# Antibody Fv variants against a Pontibacter YopX protein domain-containing protein

Target sequence: MEKKKYICRWGDWDERALNTYDDREKEVTQDYFTDQNGYDEEDINAIDMLEVGEQYDVGSGNQIVERIK

Starting Fv, numbered sequentially along each chain: VH: QVQLQQWGAGLLKPSETLSLTCAVYGVPHKRYKQYWIRQPPGKGLEWIGEINHRGRTKYNPSLKSRVTISVDTSKNQFSLKLSSVTAADTAVYYCARVDFNIDTPDIQTSEIWGQGTMVTVSS VL: DIQMTQSPSSLSASVGDRVTITCRASQSINNHLNWYQQKPGKAPKLLIYAASSLQSGVPSRFSGSGSGTDFTLTISSLQPEDFATYYCQQLNGRPRTFGQGTKLEIK

Backbone model:
């Protein structure tokens, strides 16, 4: 059974200037999203429920998580 | 740079309610877990419970009927209440806190502990 | 509840010795394990998180290893200031249980 894969994207979102997330990405598997890494139960559950292509906004908008596989 | 200071009554009679406060100073992060932990004299550590940045609480099942953890967000103060105390509740009580910075790929965490408060329940 | 069993309960060792303390979980906790040092009259101090990651400011003679159920804290060359009690804690489930502690005495 293949593991789910995600891309985490970080950036300073500025709708007036850039309108994009950004300049840093990391491809991870589901085991990256843990309590010790600062993801709470609501984050972990939302990420687990993503379908391929869906995104979850983590916290104040500096990180988006997208399921890719 | 984040610091914890804790206070509360250190001597209680059986059946009273233990009440401790933990204040957070400095520039704390938005994402955190705040814990209460106790240690009876000469014994090991027991996790009492926690509250996170969303206000969600979790309690040790062994204490759940008697424990309440709360926060006053305007003062950054966390409270522990433990009702119906007995001599078995005599311990040093610690508040502790983990702050998380997940706004970069290089996740950073920090853990800090308060100085501890000795609580004695008379027999 | 996930039980954490430490071995040994106490030990004596000399300065310069390699010291190993173990912790066993009653079920798999992956790598969700912390190690703490506690000196008399002080709050616990985090040494190792996520089983093997060294906390900032902790001397490199401390290291952690293991995953699943069996975990080890190693002090590669014991120093006089390492006299303390050491605790493991699992963070895979709630309650966040601690081992019973290992008292390290230095001769």
């Amino acid at each position: 059974m293949e593991k789910k894969k995600y891309i985490c994207r970080w950036g300073d979102w500025d709708e007036r200037a850039l309108n994009t997330y950004d300049d840093r990405e990391k491809e991870v598997t589901q085991d990256y999203f843990t309590d010790q890494n600062g993801y709470d139960e609501e984050d972990i559950n939302a990420i687990d429920m993503l379908e391929v292509g869906e995104q979850y906004d983590v916290g104040s908008g500096n990180q988006i998580v997208e399921r890719i596989k | 740079q984040v610091q914890l200071q804790q206070w509360g009554a250190g001597l209680l009679k059986p059946s009273e309610t233990l009440s401790l406060t933990c204040a957070v100073y400095g520039v704390p992060h938005k994402r955190y877990k705040q814990y209460w932990i106790r240690q009876p004299p000469g014994k090991g550590l027991e996790w009492i419970g926690e509250i996170n940045h969303r206000g969600r609480t979790k309690y040790n099942p062994s204490l759940k009927s008697r424990v309440t953890i709360s926060v006053d967000t305007s003062k950054n103060q966390f409270s522990l209440k433990l009702s119906s105390v007995t001599a078995a509740d005599t311990a040093v009580y610690y508040c502790a806190r983990v702050d998380f910075n997940i706004d970069t790929p290089d996740i950073q965490t920090s853990e800090i502990w308060g100085q501890g408060t000795m609580v004695t329940v008379s027999s | 509840d996930i039980q954490m069993t430490q071995s040994p309960s106490s030990l004596s060792a000399s300065v310069g010795d390699r010291v190993t303390i173990t912790c066993r979980a009653s079920q798999s906790i992956n790598n969700h394990l912390n190690w703490y040092q506690q000196k008399p009259g002080k709050a616990p101090k985090l040494l190792i998180y996520a089983a093997s990651s060294l906390q900032s400011g902790v001397p490199s003679r401390f290291s952690g290893s293991g995953s699943g159920t069996d975990f080890t804290l190693t002090i590669s060359s014991l120093q006089p200031e390492d006299f303390a009690t050491y605790y493991c804690q699992q963070l895979n489930g709630r309650p966040r249980t601690f081992g019973q502690g290992t008292k390290l005495e230095i001769k």

All structures and binding effects are model predictions, and experiments might show otherwise.

## 1. VL position 32

With phenylalanine in place of VL His32, predicted binding is essentially unchanged. The new ring keeps histidine's packing against target Thr34 and also reaches target Gln36, but VL Asn34 loses its hydrogen bond to that glutamine. The gain and loss may cancel, and the starting design is retained.

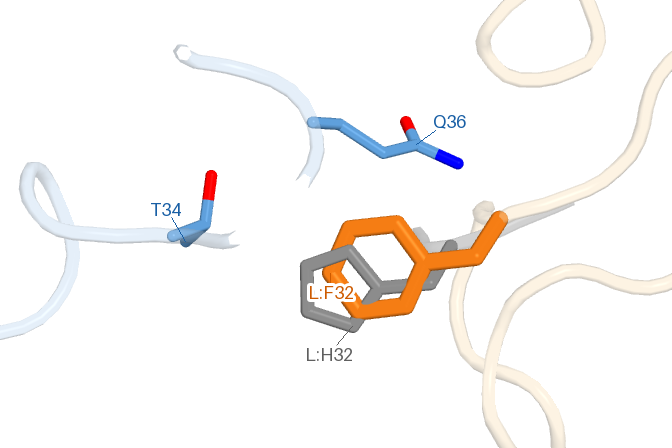
Phenylalanine in place of VL His32 near target Thr34 and Gln36, with the old side chain gray, the new one orange and target residues blue. These views use one predicted model apiece and draw its polar contacts as dashes; the text goes by what most predictions agree on, which may be fewer bonds.

## 2. VH positions 53, 100, 104 and 105

Phenylalanine in place of VH His53, threonine in place of Phe100, asparagine in place of Thr104 and leucine in place of Pro105 together reduce predicted binding. Phe53 cannot make histidine's hydrogen bond to target Asp40, and the smaller Thr100 loses target Gln36. Asn104 keeps the backbone hydrogen bond to target Trp10, while Leu105 trades target Arg24 for Lys26. VH Arg31 also loses its salt bridge to Asp40, although VH Asn52 gains a hydrogen bond there. No single swap can be blamed.

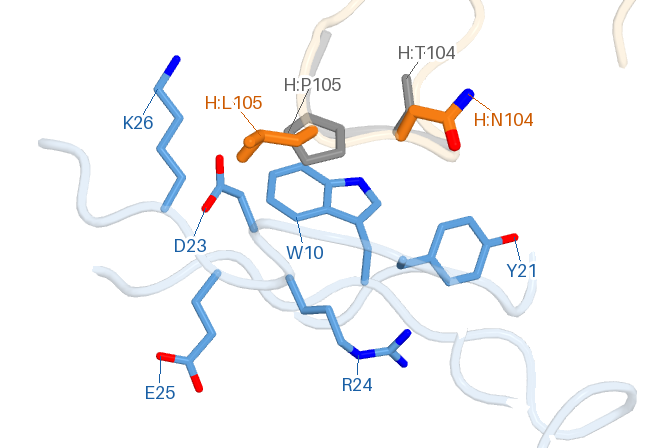
Leucine in place of VH Pro105 and asparagine in place of VH Thr104, near target Trp10, Arg24 and Lys26.

## 3. VH position 100 and VL positions 31, 49 and 50

This variant has glycine in place of VH Phe100 and, in VL, histidine in place of Asn31, arginine in place of Tyr49 and leucine in place of Ala50. Predicted binding is greatly reduced, and no reliable complex emerges. Glycine removes a ring that lay against target Gln36 and Gly38, while the VL swaps alter residues that only grazed Gln36. Lost packing, loop flexibility or crowding could each contribute.

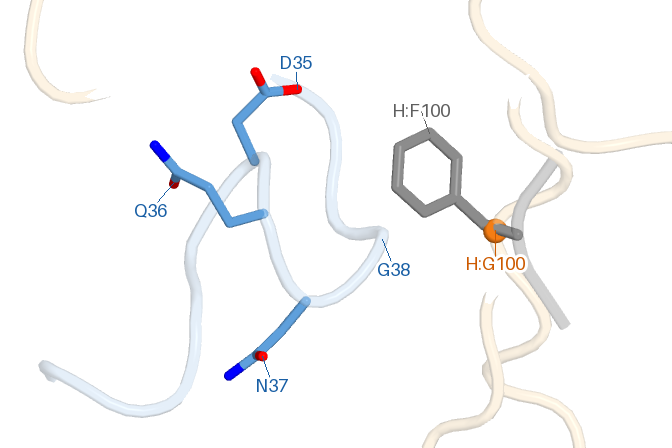
Glycine in place of VH Phe100, near target Gln36 and Gly38.

## 4. VH position 107

A variant with phenylalanine in place of VH Ile107 is predicted to bind more weakly. Isoleucine, in CDR-H3, nestles against target Tyr32, Asn37 and Tyr39, whereas phenylalanine touches only Asn37. A compact, branched side chain may fit here better than a flat ring.

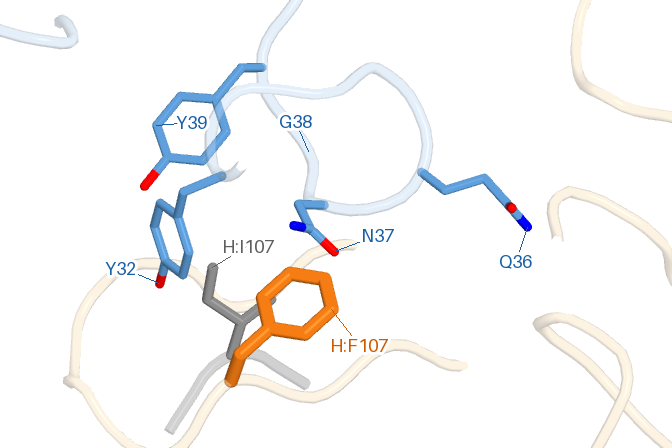
Phenylalanine in place of VH Ile107, near target Tyr32, Asn37 and Tyr39.

## 5. VH position 107

Tyrosine in place of VH Ile107 also reduces predicted binding. Again only the contact with target Asn37 survives, and the hydroxyl finds no hydrogen-bond partner on the target. VH Thr104 loses its backbone hydrogen bond to target Trp10, suggesting that the ring disturbs the loop.

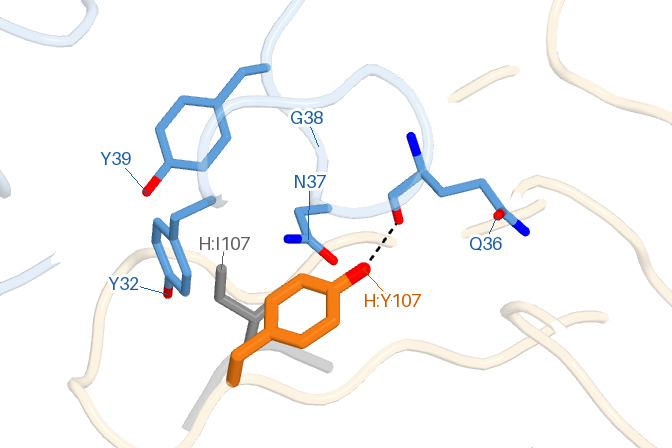
Tyrosine in place of VH Ile107, near target Tyr32, Asn37 and Tyr39.

## 6. VH position 53

With lysine in place of VH His53, the Fv is predicted to bind much more weakly and has no dependable docked position. Histidine both packs against target Asp40 and hydrogen-bonds to it. Lysine offers a complementary charge, but its flexible chain may be a poor substitute for that ring.

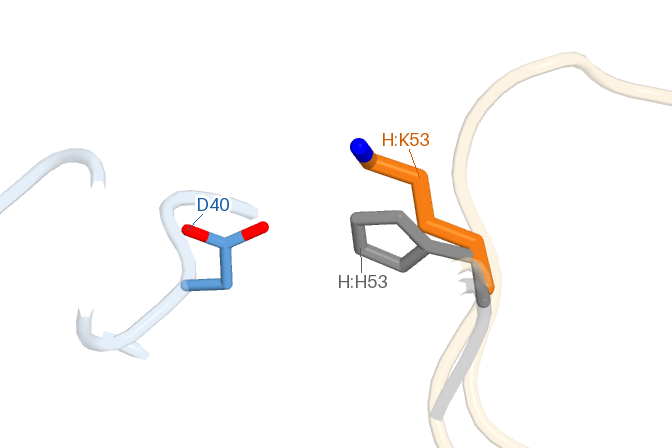
Lysine in place of VH His53, near target Asp40.

## 7. VL position 32

Tryptophan in place of VL His32 improves predicted binding. Packing shifts from target Thr34 to Gln36, and new hydrogen bonds join the VL Leu91 backbone to Gln36 and VH Lys33 to the backbone of target Asp35. Gln36 meanwhile loses its contacts with VH Phe100 and VL Asn34. Phenylalanine also reached Gln36 without benefit, so the broader indole may seat this target helix more favorably. This variant becomes the best design so far.

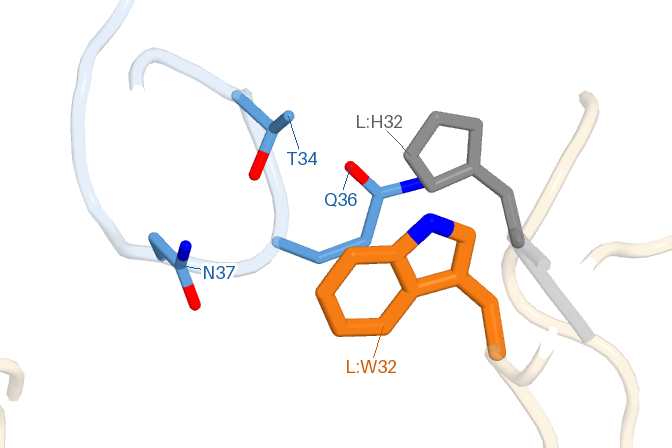
Tryptophan in place of VL His32, near target Thr34, Gln36 and Asn37.

## 8. VH position 53

Predicted binding is reduced by arginine in place of VH His53. Arginine still packs against target Asp40 and turns the hydrogen bond into a salt bridge. However, VH Lys33 and Asp103 lose hydrogen bonds to target Asp35 and Ser60, respectively. With VH Arg31 and Arg54 already pairing with Asp40, another long cation may add more crowding than attraction.

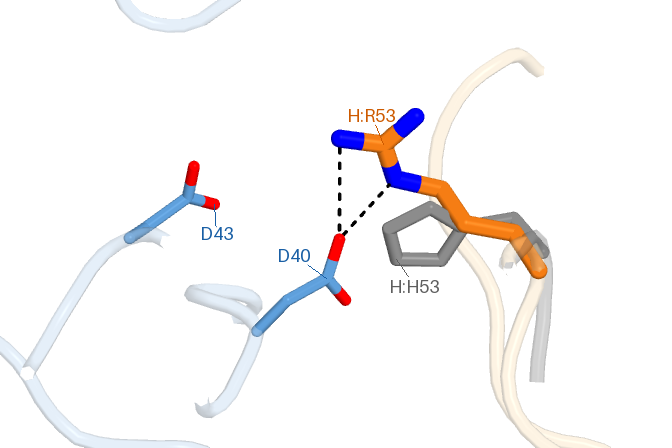
Arginine in place of VH His53, near target Asp40 and Asp43.

## 9. VL position 49

Glutamine in place of VL Tyr49 leaves predicted binding about the same. Neither side chain at this framework position touches the target consistently, which may explain the tolerance. The hydrogen bond from VH Asp103 to target Ser60 disappears at no evident cost, and tyrosine is kept.

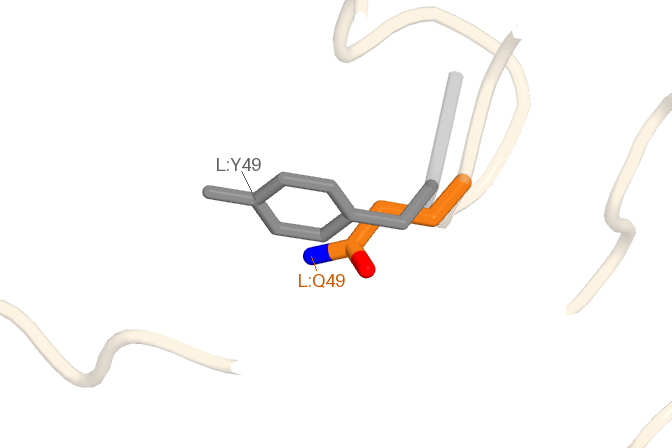
Glutamine in place of VL Tyr49, with no target residue close enough to draw.

## 10. VH positions 31, 52, 103 and 105

Threonine in place of VH Arg31, tyrosine in place of Asn52, leucine in place of Asp103 and threonine in place of Pro105 sharply reduce predicted binding, leaving no credible binding mode. Arg31 had formed salt bridges with target Asp40 and Asp43, which threonine cannot do. Asn52 had only brushed Asp40, Asp103 had engaged target Ser60 and Asn62, and Pro105 had rested on target Trp10. Losing the arginine is a plausible cause, but its share cannot be separated here.

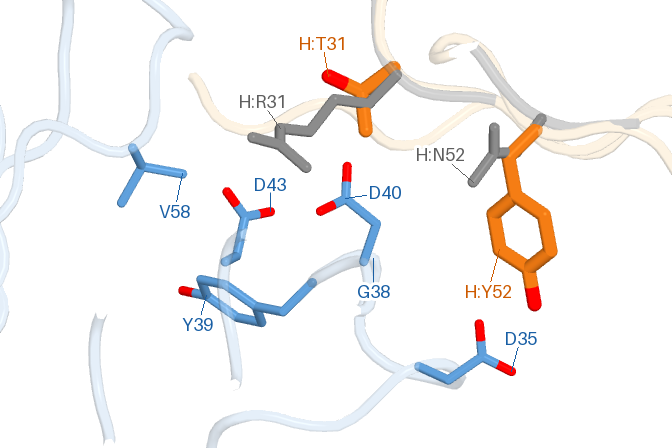
Threonine in place of VH Arg31 and tyrosine in place of VH Asn52, laid onto the earlier design's pose near target Gly38, Asp40, Asp43 and Val58.

## 11. VH position 31

Asparagine in place of VH Arg31 greatly reduces predicted binding. It keeps the hydrogen bond to the target Gly38 backbone but loses the one to Val58, along with the salt bridges to Asp40 and Asp43. VH His53 also lets go of Asp40, and new contacts there from VH Asn52 and Arg56 do not compensate. This CDR-H1 position appears to need arginine's reach and charge.

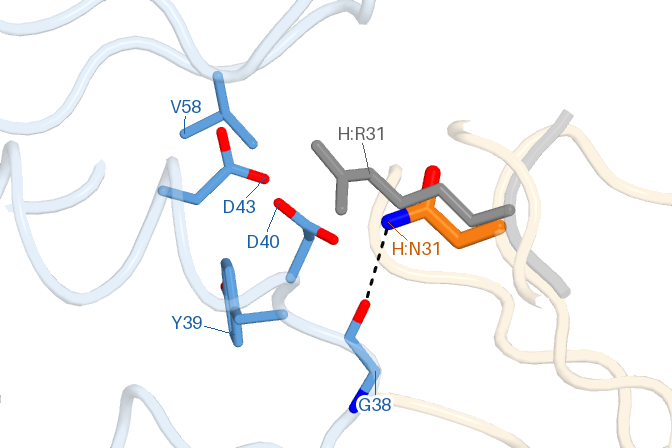
Asparagine in place of VH Arg31, near target Gly38, Asp40, Asp43 and Val58.

## 12. VH position 107

Phenylalanine in place of VH Ile107, now alongside VL Trp32, again reduces predicted binding. This time the ring keeps isoleucine's contacts with target Tyr32 and Asn37 and adds Trp10 and Tyr39. The contacts do not explain the result, and wider packing need not mean a better fit.

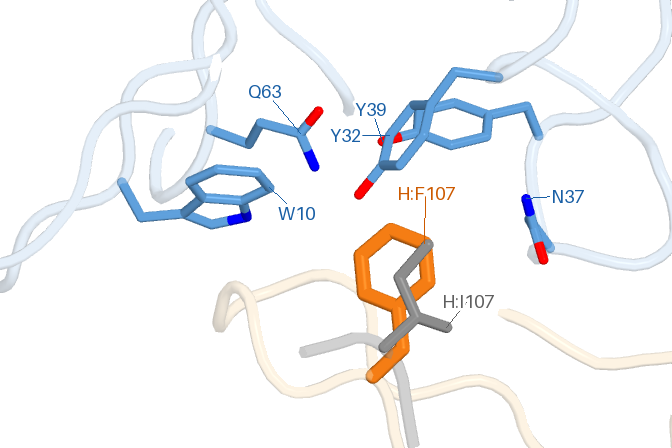
Phenylalanine in place of VH Ile107, near target Trp10, Tyr32, Asn37 and Tyr39.

## 13. VL position 94

Predicted binding is about unchanged with tyrosine in place of VL Arg94. A hydrogen bond replaces the salt bridge to target Asp35, and VH Lys33 loses its hydrogen bond to that residue's backbone. The charge may be dispensable because VH Lys33 and VL Arg96 also serve Asp35. The swap is not carried forward.

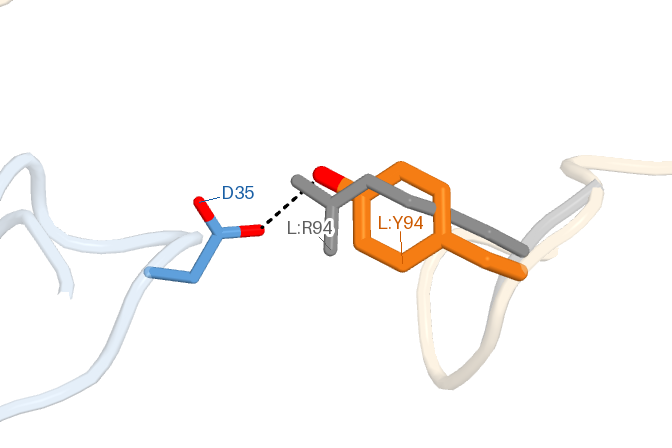
Tyrosine in place of VL Arg94, near target Asp35.

## 14. VH positions 106 and 109 and VL positions 91 and 94

This variant has glutamate in place of VH Asp106, isoleucine in place of VH Thr109, isoleucine in place of VL Leu91 and tyrosine in place of VL Arg94. It is predicted to bind more tightly. The longer Glu106 forms a salt bridge with target Arg24, which aspartate did not, while position 109 still makes no steady contact. Ile91 keeps the backbone hydrogen bond to target Gln36 and adds packing, and VL Tyr49 now bonds to the Gln36 backbone. Tyr94 hydrogen-bonds to target Asp35, a change that was neutral alone. The gain cannot be assigned to one swap, and all four enter the best design so far.

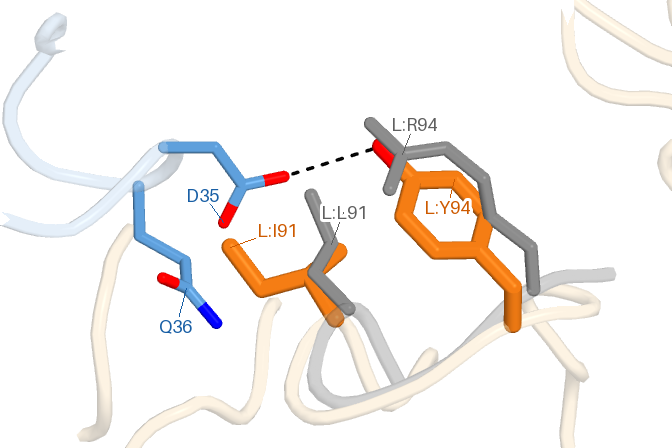
Isoleucine in place of VL Leu91 and tyrosine in place of VL Arg94, near target Asp35 and Gln36.

## 15. VL position 92

Arginine in place of VL Asn92 makes little difference to predicted binding. Asparagine scarcely met target Gln36, and arginine hydrogen-bonds to it through its backbone, leaving the new charge without a target partner. VL Tyr49 loses its own bond to Gln36, perhaps an even trade. Asparagine stays.

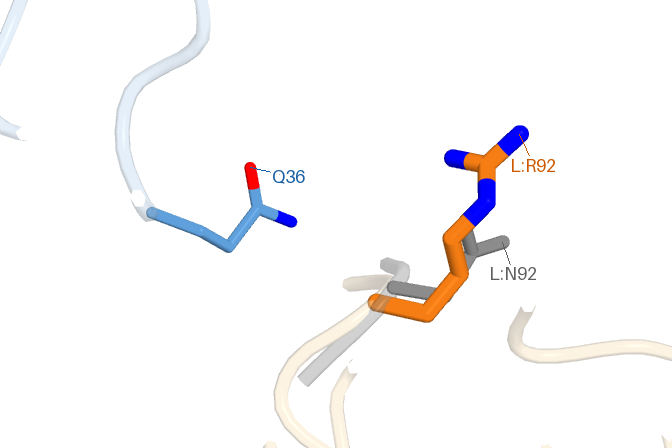
Arginine in place of VL Asn92, near target Gln36.

## 16. VH positions 33 and 54 and VL positions 92 and 94

With phenylalanine in place of VH Lys33, lysine in place of VH Arg54, tyrosine in place of VL Asn92 and methionine in place of VL Tyr94, predicted binding is greatly reduced. Phe33 merely packs against target Asp35, giving up a salt bridge, and Met94 loses the hydrogen bond to it. Lys54 still pairs with target Asp40 and Glu42 but, lacking arginine's broad guanidinium group, misses Asp43. Tyr92 makes no lasting contact. Although VH Lys58 gains a salt bridge to Asp35, weaker pairing with the target's acids probably contributes to the combined loss.

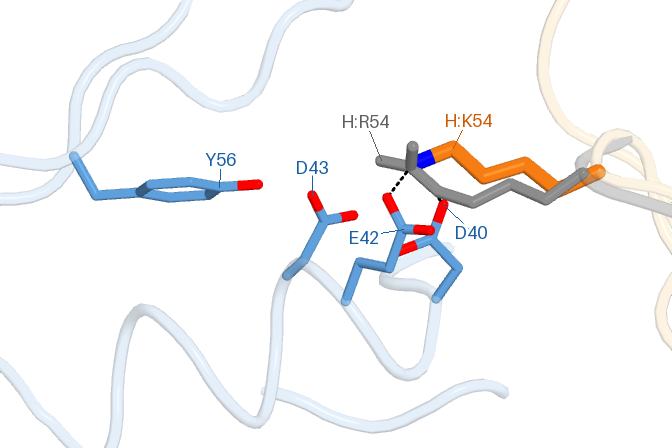
Lysine in place of VH Arg54, near target Asp40, Glu42 and Asp43.

## Final design and target preferences

The best design overall is variant 14, which carries VH Glu106 and Ile109 with VL Trp32, Ile91 and Tyr94. It is predicted to bind much more tightly than the starting Fv, with moderate confidence in the modelled interface.

Final sequence: VH: QVQLQQWGAGLLKPSETLSLTCAVYGVPHKRYKQYWIRQPPGKGLEWIGEINHRGRTKYNPSLKSRVTISVDTSKNQFSLKLSSVTAADTAVYYCARVDFNIDTPEIQISEIWGQGTMVTVSS VL: DIQMTQSPSSLSASVGDRVTITCRASQSINNWLNWYQQKPGKAPKLLIYAASSLQSGVPSRFSGSGSGTDFTLTISSLQPEDFATYYCQQINGYPRTFGQGTKLEIK

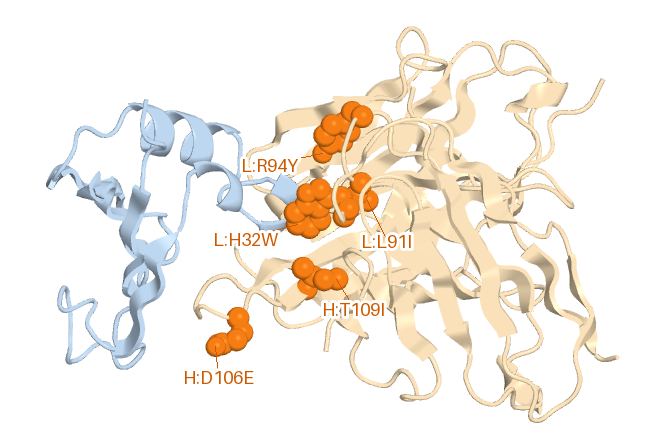
The final complex, with the target pale blue, the Fv pale orange and side chains that differ from the start as orange spheres.

The predictions favor positive side chains facing the target's acidic stretch from Asp40 to Asp43, supplied by VH Arg31, Arg54, Arg56 and Lys58. The evidence is clearest for Arg31. Beside target Asp40, VH position 53 does better with histidine than with lysine or arginine. Target Asp35 pairs with VH Lys33 and VL Arg96, and accepts either arginine or tyrosine at VL position 94. VH Glu50 places a like charge near Asp35, an untested liability.

Around target Gln36, the predictions favor a broad aromatic side chain at VL position 32, accompanied in the final design by VL Ile91 and Tyr49. In CDR-H3, VH Phe100 covers target Gly38, the Ile102 backbone bonds to Trp10 and Gln63, Pro105 rests on Trp10, and Glu106 pairs with Arg24, although none of these is tested alone. VH position 107 is best left as a compact, branched isoleucine against target Tyr32 and Asn37. The changes to avoid are aromatic rings at VH 107, long cations at VH 53 and short, neutral side chains at VH 31.